# Mutating a minibinder against a DUF4258 domain-containing protein

The target was a DUF4258 domain-containing protein from Gammaproteobacteria.

Target sequence: MSATEPAGFSERFQKRVWITSHAALRMLQRSVSQVELLNLIETGELRHKDASHCWIYRSLAGREDNLVCTAVHLDSALIVKTVMINWQLQEVPT

Starting binder sequence: QSIVELWDEFDDVATEANALARSPGDKRRAFLLYQRALDADEAGDKRAMRRLRREAEALLRELRRRQ

Backbone model:
């Protein structure tokens, strides 16, 4: 686990939200605020990748793009690993 | 090279490939690489991460040729 920093609290998940240094850099590069990230986490469409990993997706009001993050659920924390824009979540045949 | 650095390098390449991908098929290819990279990062699997970066670079080169 790389270095992390606090990013708020999620009522939806009842967990503290932490972001990796990678995610923080991508948020800055992609003009995504902590408020926008927390809104995504609270309201976004959730797609579980596996038991501890998920994709959270939605379009944000006031932006022309969509917003996606990936996160890892731990006992007391939700760790945001990256923040992406303009990705289309795809169904993957198993 | 650390897993964090390998992850950053992969993400740069994959993000550019996604930005150039215009068809649903090409966007799917970039997305699938990203999913595999998340698995590799969780496992701490540097060899897999390096391989995925090369695959993303190949996709990016292909997409650039079609611009």
């Amino acid at each position: 686990m790389s270095a992390t920093e606090p990013a708020g609290f999620s009522e939806r998940f009842q967990k503290r939200v932490w972001i990796t240094s990678h995610a923080a850099l991508r948020m800055l590069q992609r003009s995504v605020s902590q408020v926008e990230l927390l809104n995504l986490i609270e309201t976004g469409e959730l797609r579980h990748k596996d038991a501890s990993h998920c994709w959270i997706y939605r379009s944000l009001a006031g932006r022309e793009d969509n917003l996606v993050c990936t996160a890892v659920h731990l006992d007391s924390a939700l760790i945001v690993k990256t923040v992406m824009i303009n990705w289309q979540l795809q169904e993957v045949p198993t | 090279q650390s897993i964090v650095e390998l992850w950053d390098e992969f993400d740069d390449v994959a993000t550019e490939a996604n930005a150039l991908a215009r068809s649903p098929g090409d966007k799917r290819r970039a997305f699938l690489l990203y999913q595999r990279a998340l698995d590799a990062d969780e496992a701490g699997d540097k060899r897999a991460m390096r391989r995925l970066r090369r695959e993303a670079e190949a996709l990016l080169r292909e997409l650039r040729r079609r611009q």

No binding measurements enter this account; every structure and effect is a prediction.

Trial 1. Thr15Asp + Gln35Glu presumably left the binder on par with the starting design in binding the target. On the binder's first helix, position 15 traded a hydrogen bond to the target's Arg30 for a salt bridge. On its second helix, Glu35 rested against the target's Trp55, as glutamine had. A tie could mean harmless mutations or opposing effects, and the starting design remained the working design.

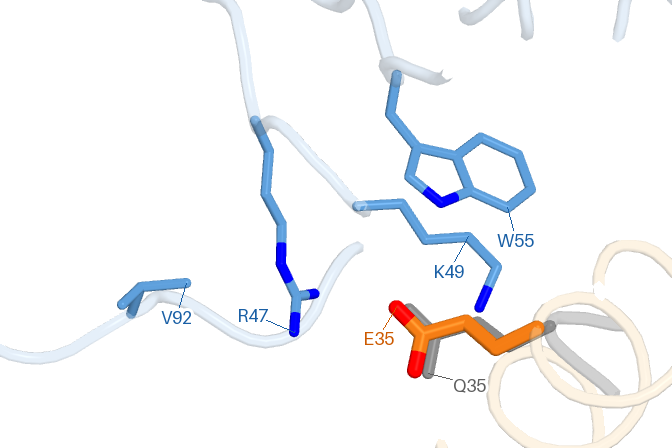
Gln35Glu near the target's Arg47, Lys49 and Trp55, with the old side chain gray, the new one orange and target residues blue. Throughout, dashed lines are the polar contacts of just the one model drawn; the text goes by what most predictions agree on, which may be fewer bonds.

Trial 2. Once Phe31Leu + Leu32Arg was made, the binder was expected to grip more loosely than the working design. The variant could not be placed reliably on the target. Phe31, on the second helix, had nestled among the target's Trp55, Trp87, Leu89 and Gln90, whereas Leu32 had no lasting partner. Losing the aromatic ring was the likelier cause, though the mutations were not separated.

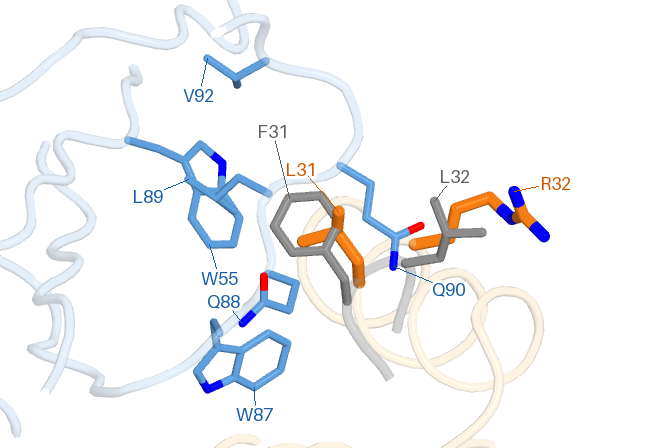
Phe31Leu + Leu32Arg beside the target's Trp55, Trp87, Leu89 and Gln90.

Trial 3. The Asp11His variant showed reduced predicted binding. Asp11, on the first helix, had formed a hydrogen bond with the target's His22 and a salt bridge with its Arg26. Histidine, bulkier and without a negative charge, probably could not fill both roles, and no dependable binding arrangement emerged.

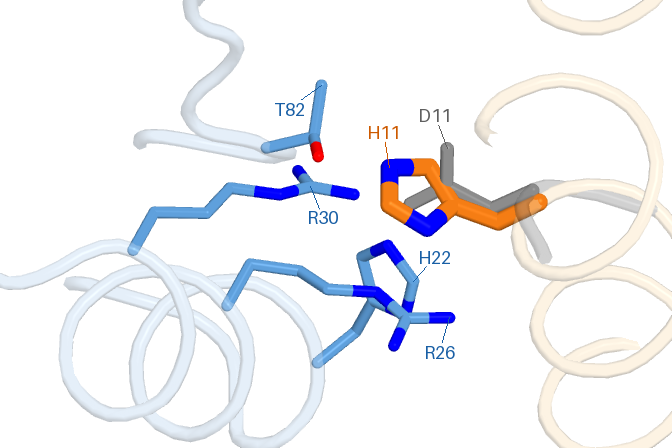
Asp11His laid onto the earlier pose, near the target's His22, Arg26 and Arg30.

Trial 4. With Leu32Ala, the modelled binder gripped the target about the same. Neither side chain held a consistent contact, so there was apparently little to lose, although the binder's Arg28 slipped off the target's Gln90. The working design kept its leucine.

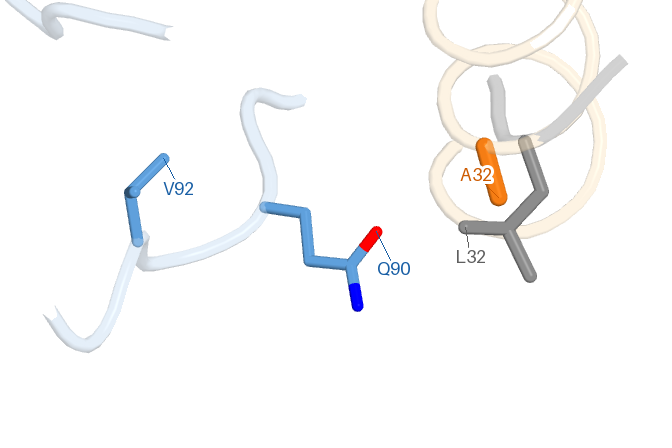
Leu32Ala with the target's Gln90 and Val92.

Trial 5. According to the prediction, the Asn18Ser + Asp39Trp variant bound worse than the working design. Its placement on the target was uncertain. The binder's Asn18 had hydrogen-bonded to the backbone of the target's Asn86 and touched its Trp87, while Asp39 had paired with the target's Lys49. Serine might have been too short and tryptophan could not form a salt bridge, so either might have been responsible.

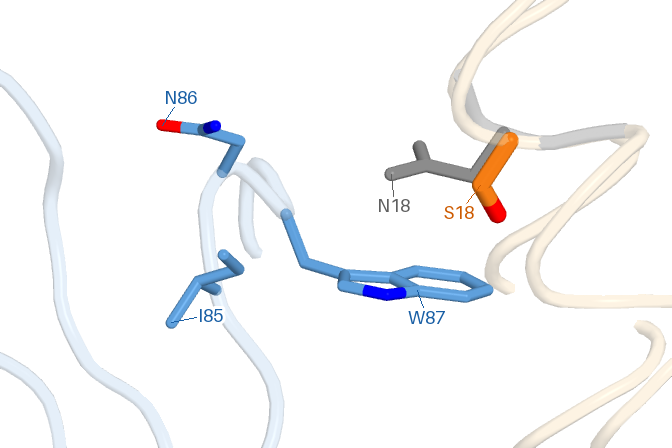
Asn18Ser laid onto the earlier pose, beside the target's Asn86 and Trp87.

Trial 6. For binding the target, Val4Asp + Arg28Tyr presumably made the binder far superior to the working design. Val4 had only grazed the target's Ser2, whereas Asp4 hydrogen-bonded to it. On the second helix, Arg28 had leaned on the target's Gln90 alone, but Tyr28 lay along the loop from Gln88 through Glu91, and the binder's Pro24 also reached Gln88. A broad ring plausibly suited this extended loop, though the trial could not divide the credit. Both mutations entered the working design.

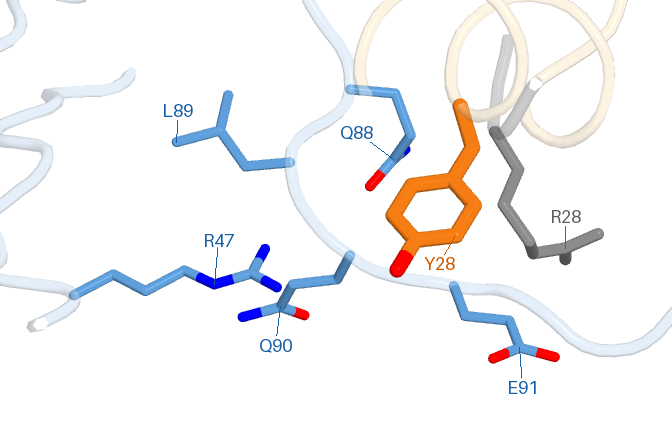
Arg28Tyr against the target's Gln88, Leu89, Gln90 and Glu91.

Trial 7. After Asp12Phe + Tyr28Glu, the binder was predicted to hold the target far more loosely than the working design did. No trustworthy complex was obtained. The mutations removed both Asp12's salt bridge to the target's Arg26 and the ring covering the target's loop. Glutamate might also have been repelled by the target's Glu91, but the separate costs were unknown.

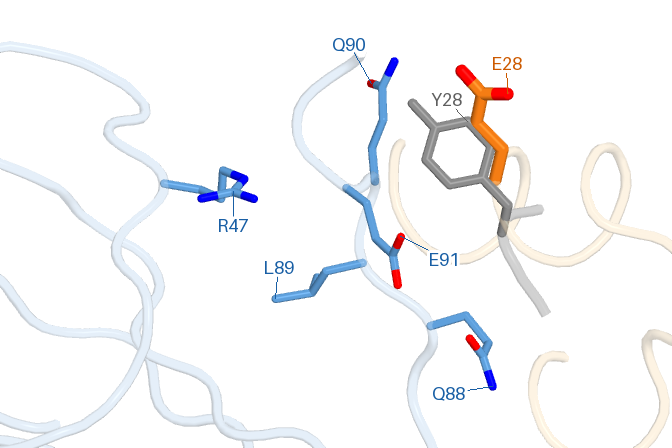
Tyr28Glu near the target's Gln88, Leu89, Gln90 and Glu91.

Trial 8. The Thr15Asp variant showed greatly reduced binding in the model. Asp15 again formed a salt bridge with the target's Arg30, but the binder's Asp11 lost its own bridge to that arginine. Hydrogen bonds from the binder's Asp4 and Asp8 to the target's Ser2 and Arg26 also disappeared. The added acid may have competed with an existing partner, a cost that the different background or accompanying mutation could have masked in trial 1.

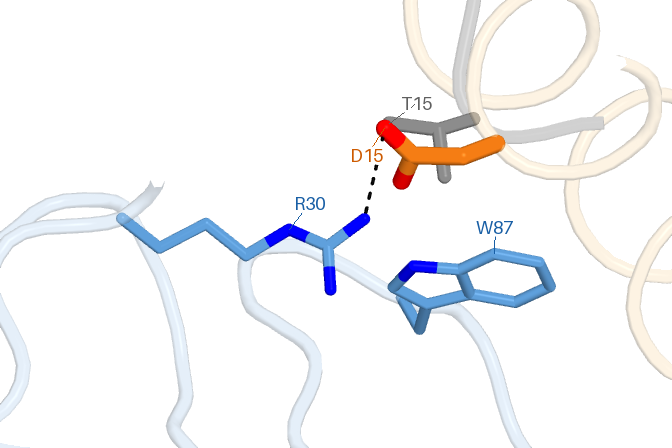
Thr15Asp beside the target's Arg30 and Trp87.

Trial 9. With Asn18Glu + Glu42Gln, the binder's computed grip was worse. It settled in a different orientation. Position 18 left the target's Asn86 and Trp87 for Leu74 and the backbone of Asp75, while position 42 lost the target's His53 and merely brushed its Thr4. The original residues probably helped fix the binder's placement, although neither mutation could be blamed individually.

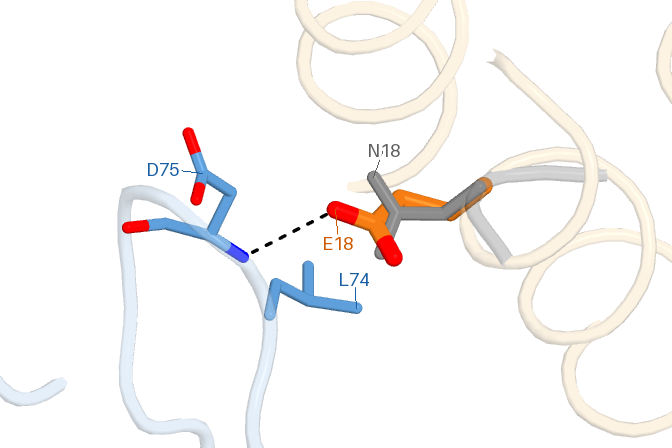
Asn18Glu near the target's Leu74 and Asp75, with the old binder laid onto the new pose.

Trial 10. The prediction had the Lys27Tyr variant binding far worse than the working design. Lys27, on the second helix, had lain against the target's Gln88, and with tyrosine no convincing placement was found. A rigid ring may have fitted poorly where a flexible chain had sat, but that modest contact did not explain so large a loss.

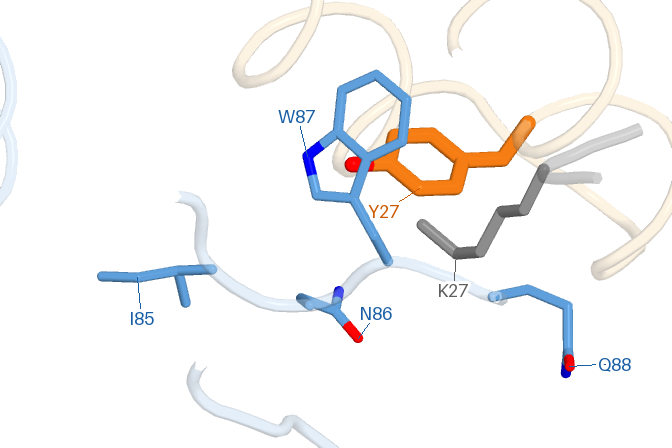
Lys27Tyr laid onto the earlier pose, near the target's Asn86, Trp87 and Gln88.

Trial 11. As a partner for the target, the binder with Glu42Lys was presumably far inferior to the working design. Glu42, on the second helix, had hydrogen-bonded to the target's His53. Lysine still touched that ring and gained a salt bridge to the target's Asp50, but the hydrogen bond was gone, as were the binder's Gln35 contacts with the target's Lys49 and Trp55. The new charge pair apparently could not repay those losses.

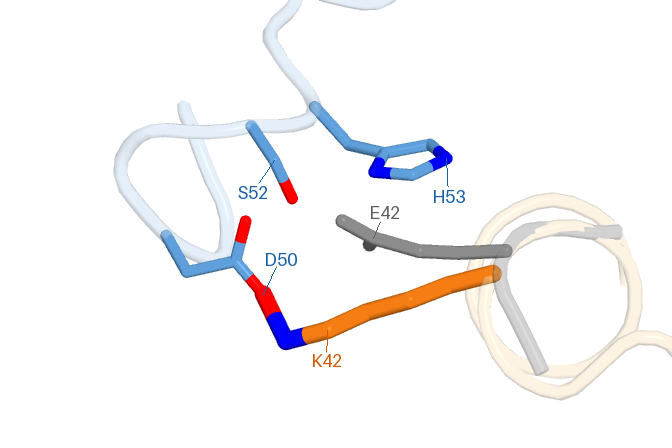
Glu42Lys near the target's Asp50 and His53, with the old binder laid onto the new pose.

Trial 12. Once Asp8Met + Ala14Val was introduced, the binder's grip was expected to be looser than the working design's. Met8 kept a backbone-mediated hydrogen bond with the target's Arg26 but lost aspartate's bond to His22. Val14 pressed against the target's Trp87, which alanine had scarcely reached. The polar loss may have outweighed the nonpolar gain, or valine, which favors helices less than alanine, may have carried its own cost.

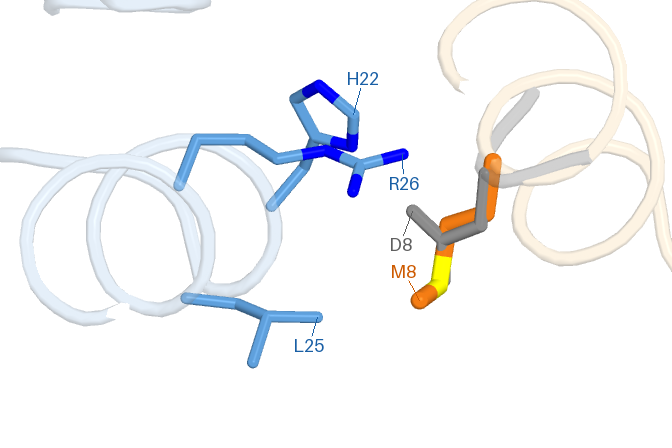
Asp8Met beside the target's His22, Leu25 and Arg26.

Trial 13. The Gln35Glu variant showed improved predicted binding. Like glutamine, glutamate touched the target's Lys49 and hydrogen-bonded to its Trp55, but it also lay against that ring and added a salt bridge to Arg47. Keeping the shape while adding a negative charge seemed to suit this basic patch, even though the binder's Asp41 lost its bridge to the target's Lys81. In hindsight, this benefit may have offset Thr15Asp in trial 1, although the Arg47 bridge was absent there. Glu35 joined the working design.

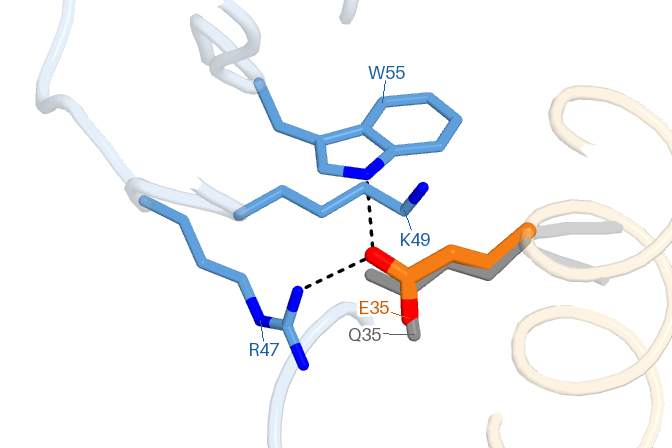
Gln35Glu among the target's Arg47, Lys49 and Trp55.

Trial 14. With Lys27Leu + Ala30Glu, the modelled binder gripped the target much worse. Leu27 met the target's Gln88, which lysine now only skimmed, and Glu30 touched the target's Trp87, as alanine had. Farther away, the binder's Trp7, Asp8 and Asp11 lost polar links to the target's His22, Arg26 and Arg30, respectively. A larger, charged residue against Trp87 might have nudged the binder, but the cause was not isolated.

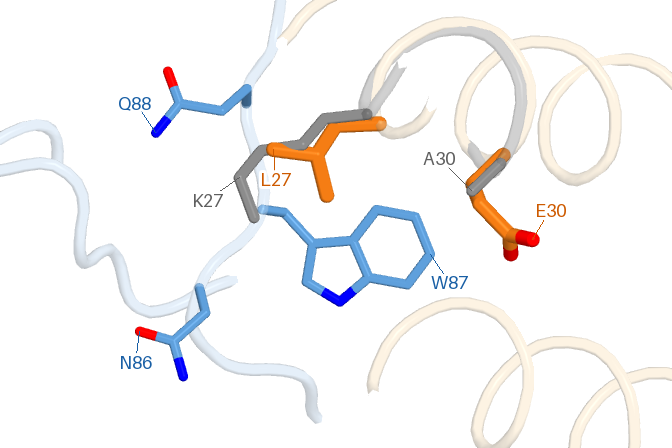
Lys27Leu + Ala30Glu beside the target's Asn86, Trp87 and Gln88.

Trial 15. By the prediction, the Tyr34Phe variant bound worse than the working design. The ring, on the second helix, still sat among the target's Trp55, Thr82, Met84 and Trp87. Without the hydroxyl, however, the hydrogen bond to Thr82 vanished, and the binder's Trp7 also lost its bond to the target's His22. This largely nonpolar pocket appeared to reward a well-placed polar tip.

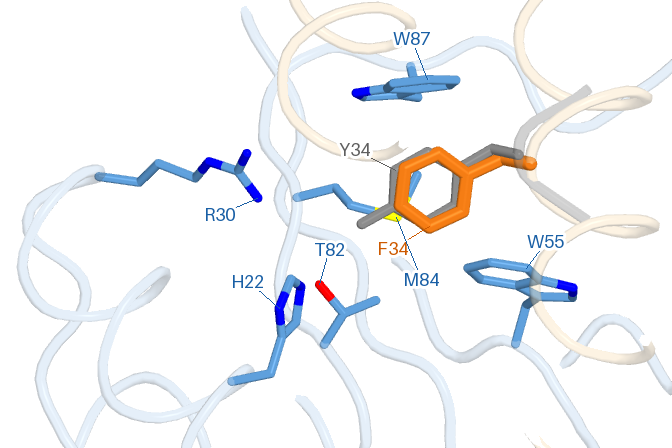
Tyr34Phe among the target's Trp55, Thr82, Met84 and Trp87.

Trial 16. In terms of binding, Glu35Ala presumably left the binder far inferior to the working design. The variant had no reliable placement on the target. Alanine was too short to reproduce glutamate's contacts with the target's Arg47, Lys49 and Trp55. Since neutral glutamine had been workable, reach and hydrogen bonding probably mattered as well as charge.

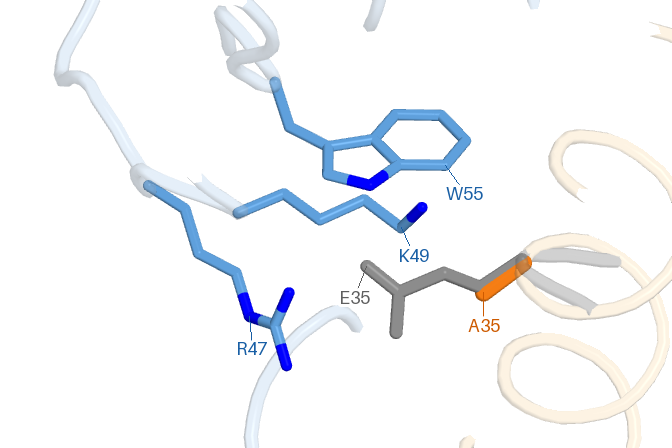
Glu35Ala laid onto the earlier pose, near the target's Arg47, Lys49 and Trp55.

Trial 17. Once Tyr28Arg was made, the binder was expected to grip far more loosely than the working design. Coverage of the target's Gln88 through Glu91 shrank to Gln90 alone, and the binder's Pro24 parted from the target's Gln88 and Val92. Because Asp4 remained, this reversal isolated the tyrosine and suggested that it had supplied much of the gain in trial 6.

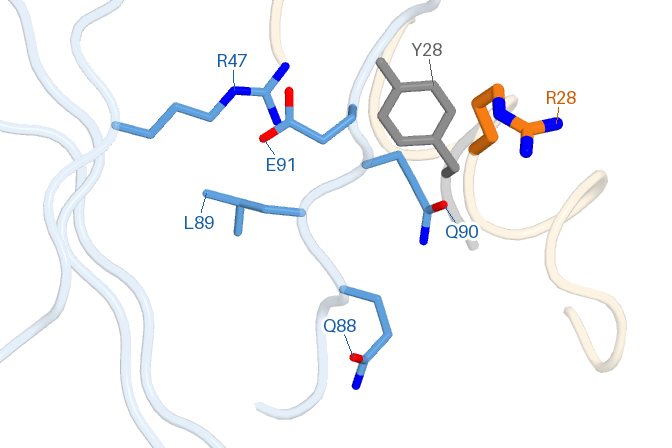
Tyr28Arg beside the target's Gln88, Leu89, Gln90 and Glu91.

Trial 18. The Glu42Arg variant showed sharply reduced computed binding. Glutamate had hydrogen-bonded to the target's His53 and, in this working design, paired with its Lys81. Arginine lay against His53 but bonded instead to the target's Asp50 and Ser52. As with lysine, new partners did not compensate, suggesting that a positive charge was poorly suited beside His53 and Lys81.

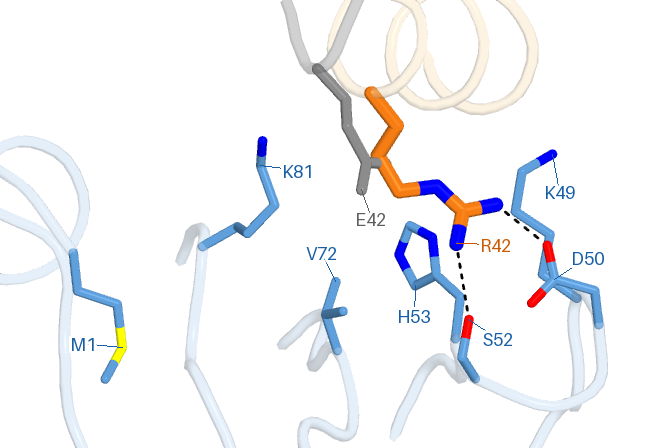
Glu42Arg near the target's Asp50, Ser52, His53 and Lys81.

The best design overall carried Val4Asp + Arg28Tyr + Gln35Glu and was predicted to bind far better than the starting design.

Final binder sequence: QSIDELWDEFDDVATEANALARSPGDKYRAFLLYERALDADEAGDKRAMRRLRREAEALLRELRRRQ

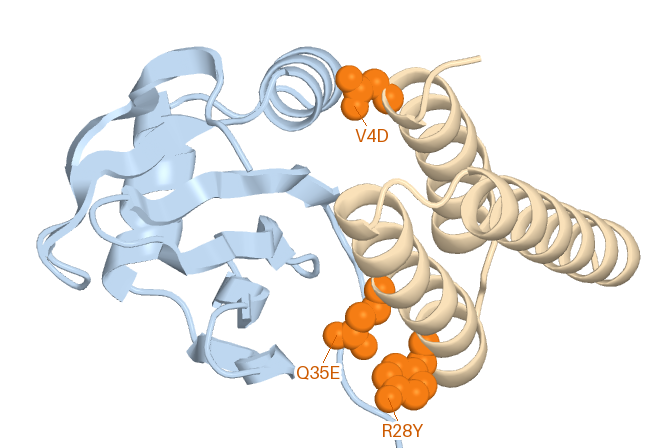
The final complex, with the target pale blue, the binder pale orange and the side chains that differ from the start as orange spheres.

For this target, the predictions favored aromatic contacts flanked by acidic ones. On the binder's second helix, they favored tyrosine at 28 along the target's Gln88–Glu91 loop, tyrosine at 34 with its hydroxyl on the target's Thr82, and glutamates at 35 and 42 facing the target's Arg47 and His53, respectively. On the first helix, they favored Asp11 by the target's His22, Arg26 and Arg30, with neutral Thr15 alongside. The binder's Asp8, Asp12, Asn18, Ala30, Phe31 and Asp39 also seemed worth keeping, though they were changed only in pairs, while position 32 tolerated alanine. The predictions disfavored tyrosine at 27, a short side chain at 35, a positive charge at 42, and new salt bridges gained at the expense of established contacts.